Substitutions in an antibody Fv against a HepT-like ribonuclease domain-containing protein

Target, the HepT-like ribonuclease domain-containing protein of Dermacoccus barathri (residues unprefixed): MSPTGRTPAENVEEARYHVQFVVTYLDEPATQVATNAIAMRLSAALEAISALPVEMRDRVCMGEWMEMWGMRKRIAHGYALTDGRLLRTTAERDVPTLLTRLAAELT

Starting Fv (heavy chain H:, light chain L:, each numbered sequentially): VH: EVKLVESGGGLVKPGGSLKLSCAASGFTLNNNALSWVRQSPEKRLEWVAEVTGKGKNKYYPDTVTGRFTISRDNAKNILYLEMSSLRSEDTAMYYCTRDVWHGGLPLGMEYWGQGTLVTVSA VL: DILLTQSPASLSASVGETVTITCRASENVLDVFAWYQQKQGKSPQLLVYNEDNLAEGVPSRFSGSGSDTQFSLKINTLQPEDFGTYYCQHLLSTPITFGGGTKLEIK

Folding the sequences together gives this model.
Amino acid sequence: MSPTGRTPAENVEEARYHVQFVVTYLDEPATQVATNAIAMRLSAALEAISALPVEMRDRVCMGEWMEMWGMRKRIAHGYALTDGRLLRTTAERDVPTLLTRLAAELT
Amino acid sequence: EVKLVESGGGLVKPGGSLKLSCAASGFTLNNNALSWVRQSPEKRLEWVAEVTGKGKNKYYPDTVTGRFTISRDNAKNILYLEMSSLRSEDTAMYYCTRDVWHGGLPLGMEYWGQGTLVTVSA
Amino acid sequence: DILLTQSPASLSASVGETVTITCRASENVLDVFAWYQQKQGKSPQLLVYNEDNLAEGVPSRFSGSGSDTQFSLKINTLQPEDFGTYYCQHLLSTPITFGGGTKLEIK
């Protein structure tokens, strides 16, 4: 049982729920509203992933957990809300794979 | 091996236009962002454009916004920079670069071409 | 825009000496920061990314350090091939900017 009282499966589903919307937002025009939505969804997803057992977290993140967690710090400092370059570039590259791997953990 | 080769530079008069190309080869499975960086005769480096892996999002500094357009053709692995309303301060060696990313962390501009020279002179 | 100020602008040192080049950012760059080496007649080459990680093939006599707004590149035991110009860069937000460069000359 994680410190939050959620099971690993519950945290995976929480992360998957948020991440699925990021894929949709990346297909929309790059407005400030869409960029803010991506930032909020990724931050929530990374929080849920942070509560996973280490082996599961590393599997979902393909060994890049510390780098992905660093993105949450950058979102919290608001740079992602200024122009969205780093946030959108990262999400476009990594989020589709992250979504697939989260879904695989639920089977 | 990743290899970037720029072409299309030359001499133009102020107000003129040029289109630069960068042929990329040795691609892996990742669609990384691509950029143009220029180096002035005074050796100052300036980033002038970036395009995301799918080509959807494009970024520019104020110094070139409205005059330069970056684009990519992923089927041909070619990056372009269309330059218009050229000024003498646009004289520079233009480098094509590829960013490498892991998680939310850019590794920097790990791959650079050899550059193509653009000279804007009356 | 985030301004990067390098110092010194030029530096002379002997083979075997240890030198340090500094770069100051006008705003916190959240360690999204890199160093480049450019030898005369060549393209820049990545040395250090994410403030303290050595790029592939870079000798261990190079090291990066710092955080937030103040960063250093240290070169232990200078070799003849270390001659050239060094640039710092942030990649946090638009515009990506470089420092003005530090020319390292070997005495």

Every structure described here, and every gain, loss or tie in binding, is a computational estimate rather than a measurement.

1. Which bin does H:G103S belong in: stronger binder, weaker binder or no change? Result: no change is predicted. H:G103, in CDR-H3, hydrogen-bonds to E64 through its backbone. Serine bonds to and rests against E64 and adds backbone bonds to M68 and D94, while L:T94 stops packing against D83. The starting design remains the incumbent, the best so far and the basis of the next step.

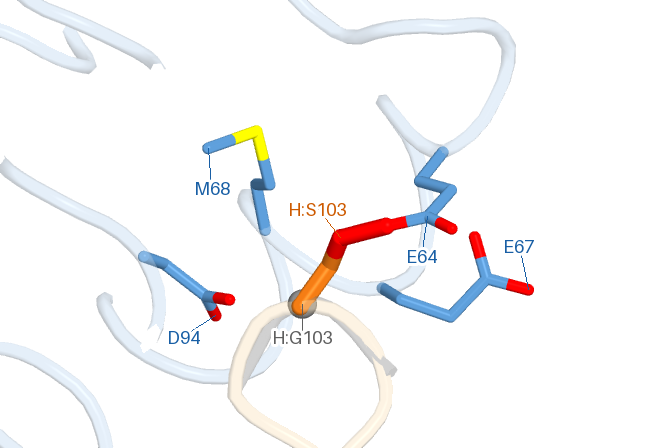
H:G103S with target E64, E67, M68 and D94, showing the old residue in gray, the new in orange and the target in blue. Here and below, any dashes link polar atoms that lie close in one sampled model; the description keeps to bonds found in a majority of the models.

2. Does H:D99E make this binder stickier to the target? Result: yes, it is predicted to be far stickier. The CDR-H3 aspartate has no steady target contact, whereas glutamate just reaches R85. H:T52 also settles against T89, though hydrogen bonds to E64 and R74 are lost elsewhere. The longer acid plausibly brings its charge closer to the arginine, but so light a contact hardly explains the size of the gain. This variant becomes the incumbent.

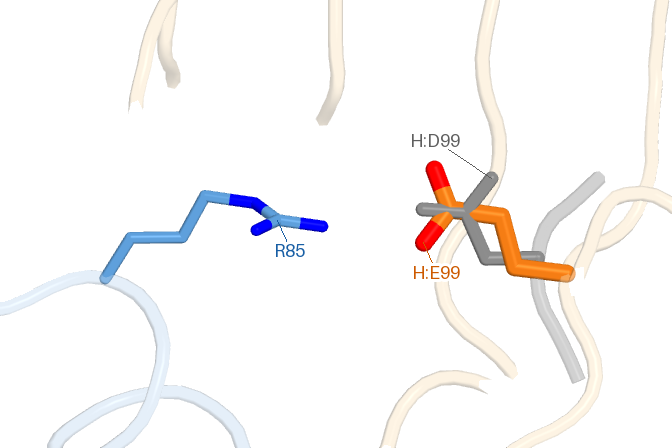
H:D99E with target R85.

3. Is H:G103R predicted to strengthen or weaken binding? Result: it is predicted to weaken it greatly. The incumbent's glycine makes backbone hydrogen bonds to E64 and M68. The arginine variant cannot be placed reliably on the target, so no contacts explain the drop, and it is discarded.

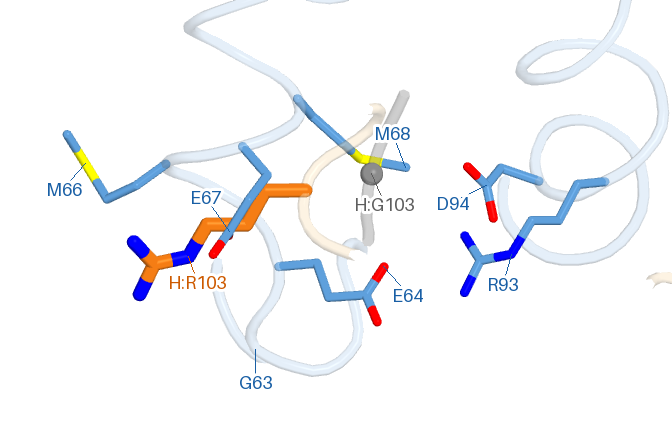
H:G103R laid onto the earlier design's pose, with target E64, E67, M68, R93 and D94.

4. What does H:G103F do to complex formation? Result: complex formation is predicted to be favoured. Phenylalanine keeps the backbone bond to E64 and nestles among M68, M71, T90, D94 and L98, probably filling a largely nonpolar pocket that glycine leaves empty. H:H102 gains a hydrogen bond to E67, the H:G104 backbone bonds to T90, and L:I2 meets Y79. The incumbent now carries H:D99E and H:G103F.

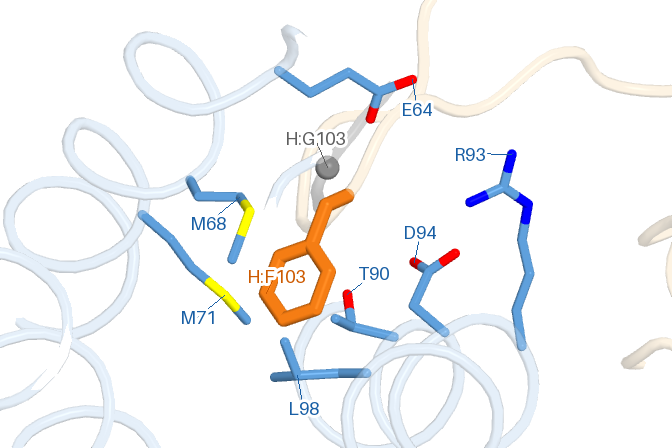
H:G103F with target E64, M68, M71, T90, D94 and L98.

5. Suppose H:N31H is introduced. What happens to binding? Result: little change is expected. This CDR-H1 asparagine only grazes R93, and histidine finds no lasting contact, so little seems to be at stake. The incumbent stays.

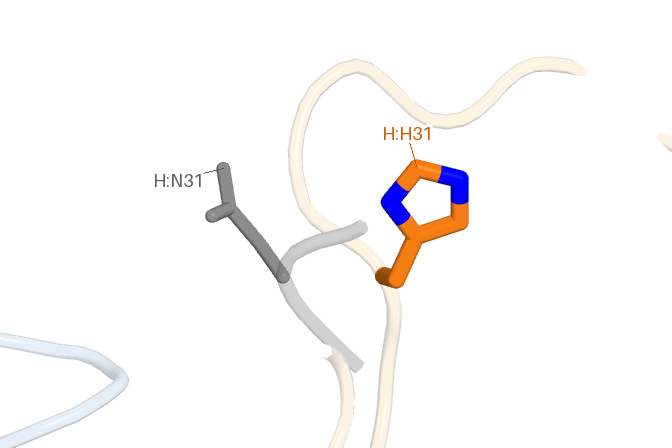
H:N31H, with no target residue near enough to draw.

6. Is the L:L91M variant a stronger binder, a weaker binder or unchanged? Result: unchanged, as modelled. Either residue at this CDR-L3 position bonds to R85 through its backbone, which may explain the tolerance. L:D31 gains a salt bridge to R74, while L:I2 leaves Y79. The substitution is not kept.

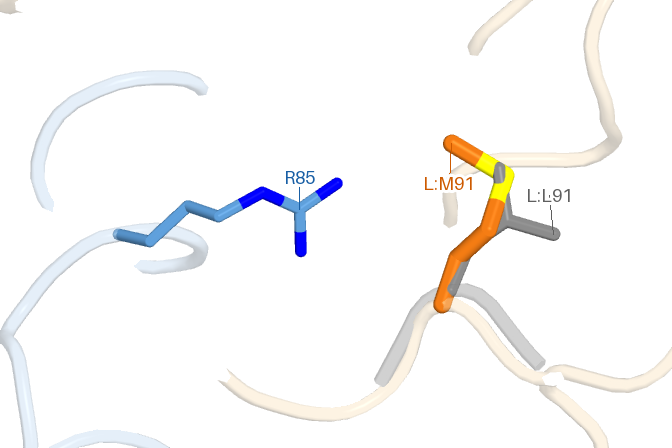
L:L91M with target R85.

7. Does H:F103L make the binder stickier? Result: no, it is predicted to be far less sticky. The ring lying among M68, M71 and L98 is removed, and no dependable bound structure emerges to show what leucine does instead. Hydrophobicity alone appears insufficient, and phenylalanine stays.

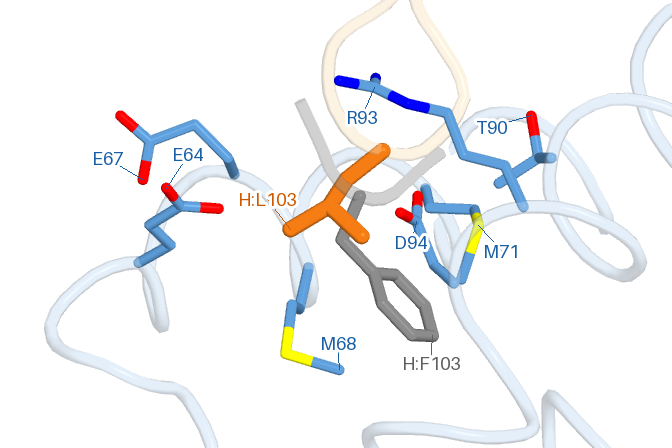
H:F103L with target E64, M68, M71, T90 and D94.

8. Is L:E27D predicted to strengthen or weaken binding? Result: neither; predicted binding stays about the same. The shorter CDR-L1 acid stops packing against Y79 but keeps its hydrogen bond to it, and L:L92 picks up R74. Either acid seems adequate, and the incumbent stands.

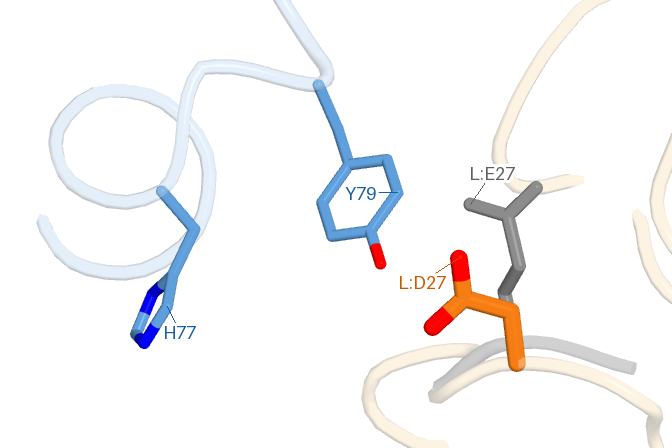
L:E27D with target H77 and Y79.

9. How does H:P106L affect complex formation? Result: it is predicted to be strongly disfavoured. Proline merely brushes R85, and leucine holds no steady contact. The light chain gains contacts with R74, but H:H102 lets go of E67 and H:K54 loses its backbone bond to E92. Proline's rigid ring may help shape CDR-H3, and it is retained.

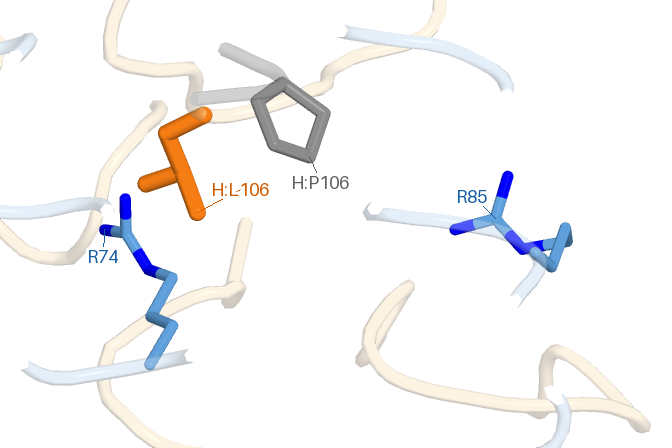
H:P106L with target R74 and R85.

10. Suppose the binder carries H:G104F. What becomes of its binding? Result: it is expected to weaken. Glycine's backbone bonds to R74 and T90 give way to a bond to D94, and the new ring lies against L42, M68, M71, T90, D94, V95 and L98. Among other shifts, the salt bridge from H:E99 to R85 breaks. The ring probably competes for the pocket H:F103 uses, rearranging the loop. Glycine stays.

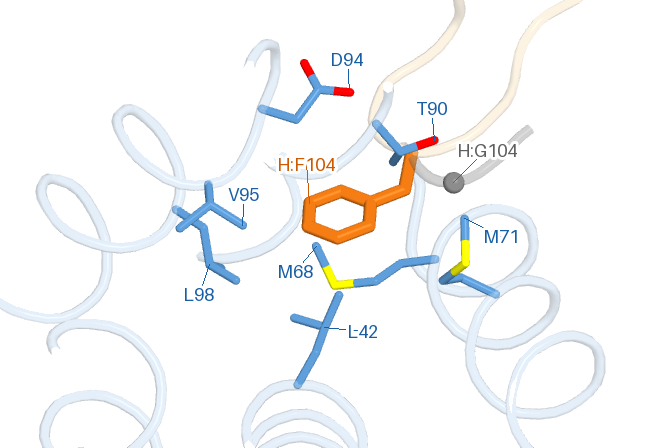
H:G104F with target L42, M68, M71, T90, D94, V95 and L98.

11. Where does H:K58T fall: stronger binder, weaker binder or no change? Result: no change is computed. Neither lysine nor threonine at this CDR-H2 position engages the target steadily, and the incumbent holds.

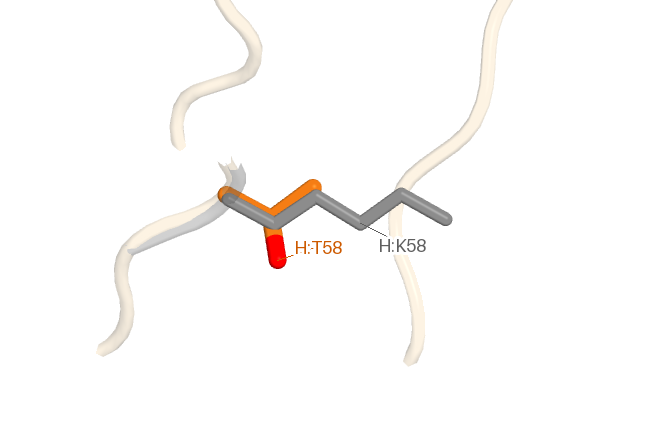
H:K58T, with no target residue close enough to show.

12. Does H:F103Y make the Fv stickier? Result: no, it is predicted to be much less sticky. Tyrosine lies against E64, E67, M68 and D94, giving up M71, T90 and L98, and H:H102 loses its hydrogen bond to E67. The hydroxyl may be costly to bury, diverting the ring from the nonpolar pocket. Phenylalanine is kept.

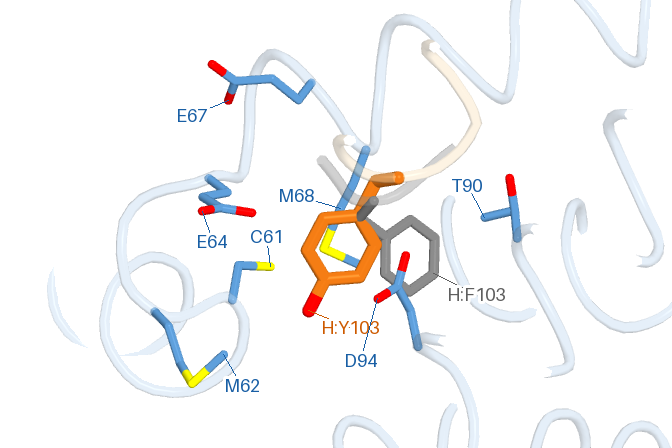
H:F103Y with target E64, E67, M68, T90 and D94.

13. Is H:L105D predicted to strengthen or weaken binding? Result: it is predicted to weaken it sharply. This CDR-H3 leucine rests against E67 and R74. Aspartate forms a salt bridge with R74 but also sits against the negative E67, and repulsion there may outweigh the bridge. H:G53 and H:K54 also lose their backbone bonds to E92, and H:W101 leaves R85. Leucine stays.

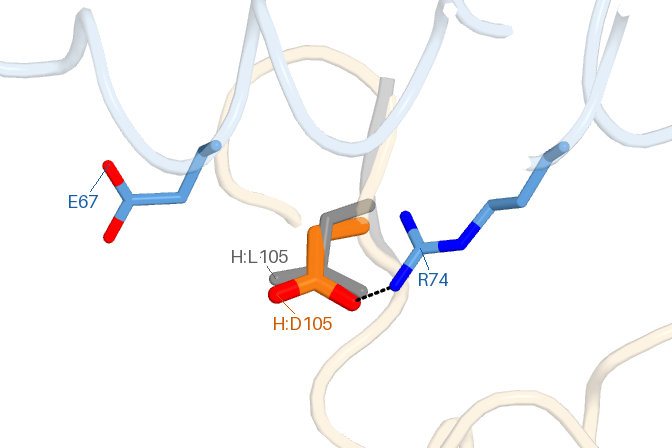
H:L105D with target E67 and R74.

14. What is the effect of H:F103V on complex formation? Result: it is predicted to be disfavoured. Valine touches E64, M68, M71 and D94 but falls short of T90 and L98, suggesting an underfilled pocket. H:H102 also loses its packing against E64 and its bond to E67. The incumbent is unchanged.

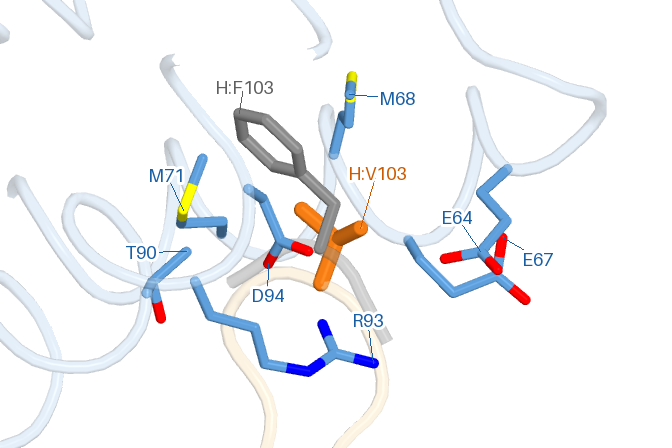
H:F103V with target E64, M68, M71, T90 and D94.

15. Suppose H:E99Y is made. How does binding respond? Result: it is expected to weaken greatly. In the incumbent, H:E99 forms a salt bridge with R85; neutral tyrosine offers only a hydrogen bond. Contacts around R74 also shift, and some packing against Y79 is lost. Together with step 2, this suggests a need for both negative charge and reach. Glutamate is retained.

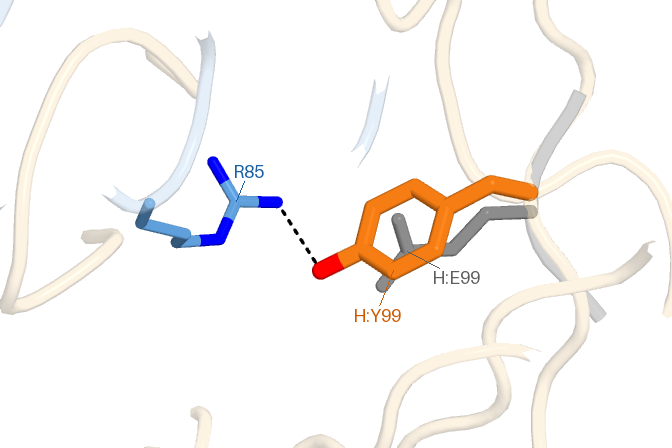
H:E99Y with target R85.

16. Does H:L105R give a stronger binder, a weaker binder or no change? Result: no change is predicted. Arginine trades leucine's packing against E67 for a salt bridge but lies against the like-charged R74. L:D31 gains a bridge to R74, while H:F103 loses its E64 bond and L98 contact. Gains and losses seem to cancel, although charge pairing alone does not explain why aspartate fares so much worse. The incumbent keeps leucine.

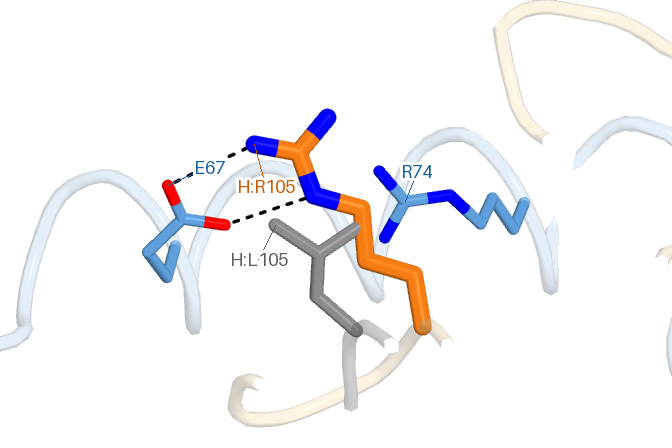
H:L105R with target E67 and R74.

17. Does L:N28R make the binder stickier? Result: no, it is modelled as about equally sticky. This CDR-L1 position bonds to H77 through its backbone, as arginine can too. New contacts from L:D31 to R74 and L:S93 to D83 bring no evident benefit, and the substitution is dropped.

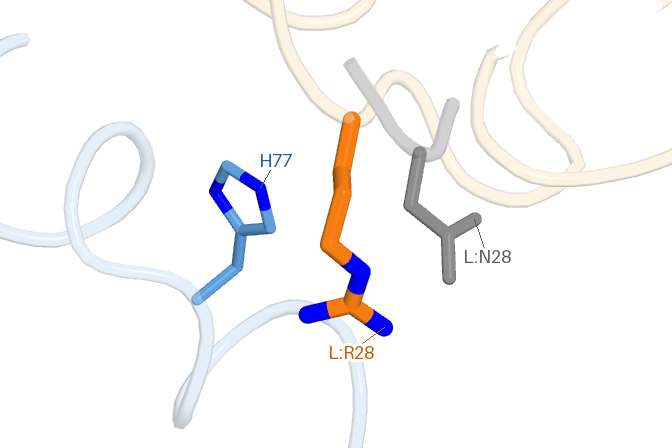
L:N28R with target H77.

18. Is H:Y59F predicted to strengthen or weaken binding? Result: neither; predicted binding is much the same. The CDR-H2 ring still leans on R85 and now also meets G84, so the hydroxyl appears dispensable. L:L92 gains packing against Y79 as L:E27 loses it. The incumbent stands.

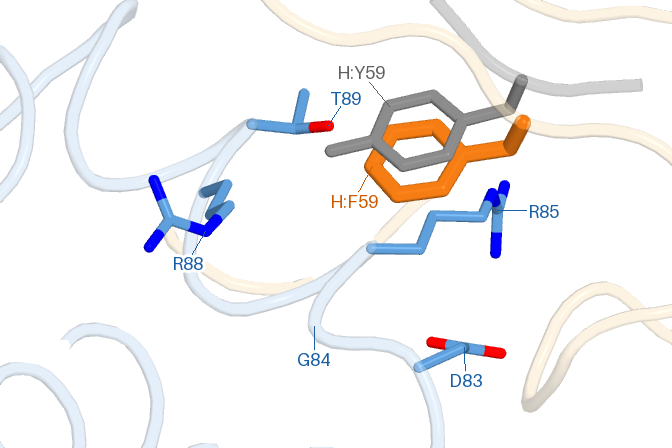
H:Y59F with target D83, G84, R85, R88 and T89.

The best design overall carries H:D99E and H:G103F and is predicted to bind far better than the start: VH: EVKLVESGGGLVKPGGSLKLSCAASGFTLNNNALSWVRQSPEKRLEWVAEVTGKGKNKYYPDTVTGRFTISRDNAKNILYLEMSSLRSEDTAMYYCTREVWHFGLPLGMEYWGQGTLVTVSA VL: DILLTQSPASLSASVGETVTITCRASENVLDVFAWYQQKQGKSPQLLVYNEDNLAEGVPSRFSGSGSDTQFSLKINTLQPEDFGTYYCQHLLSTPITFGGGTKLEIK

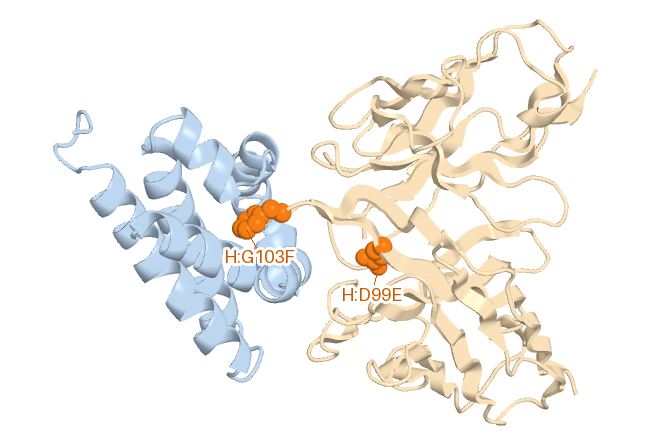
The whole final complex, with the target pale blue, the binder pale orange and the side chains of H:E99 and H:F103 as orange spheres.

The predictions favour a binder whose CDR-H3 serves two sites on this target. At R85, they favour glutamate at H:99, which joins H:E50 in pairing with the arginine while H:Y59, H:W101 and L:I96 pack around it. In the pocket lined by M68, M71, T90 and L98, they favour a nonpolar aromatic ring, phenylalanine, at H:103. The loop does best with glycine at H:104 and proline at H:106, and accepts leucine or arginine at H:105.

Around this core, CDR-H2 meets D27 and E92, and the light chain covers R74, H77, Y79 and D83. The substitutions tried outside CDR-H3 leave predicted binding about level. The predictions argue against a short acid or tyrosine at H:99; arginine, tyrosine, leucine or valine at H:103; a second ring at H:104; aspartate at H:105; and leucine at H:106.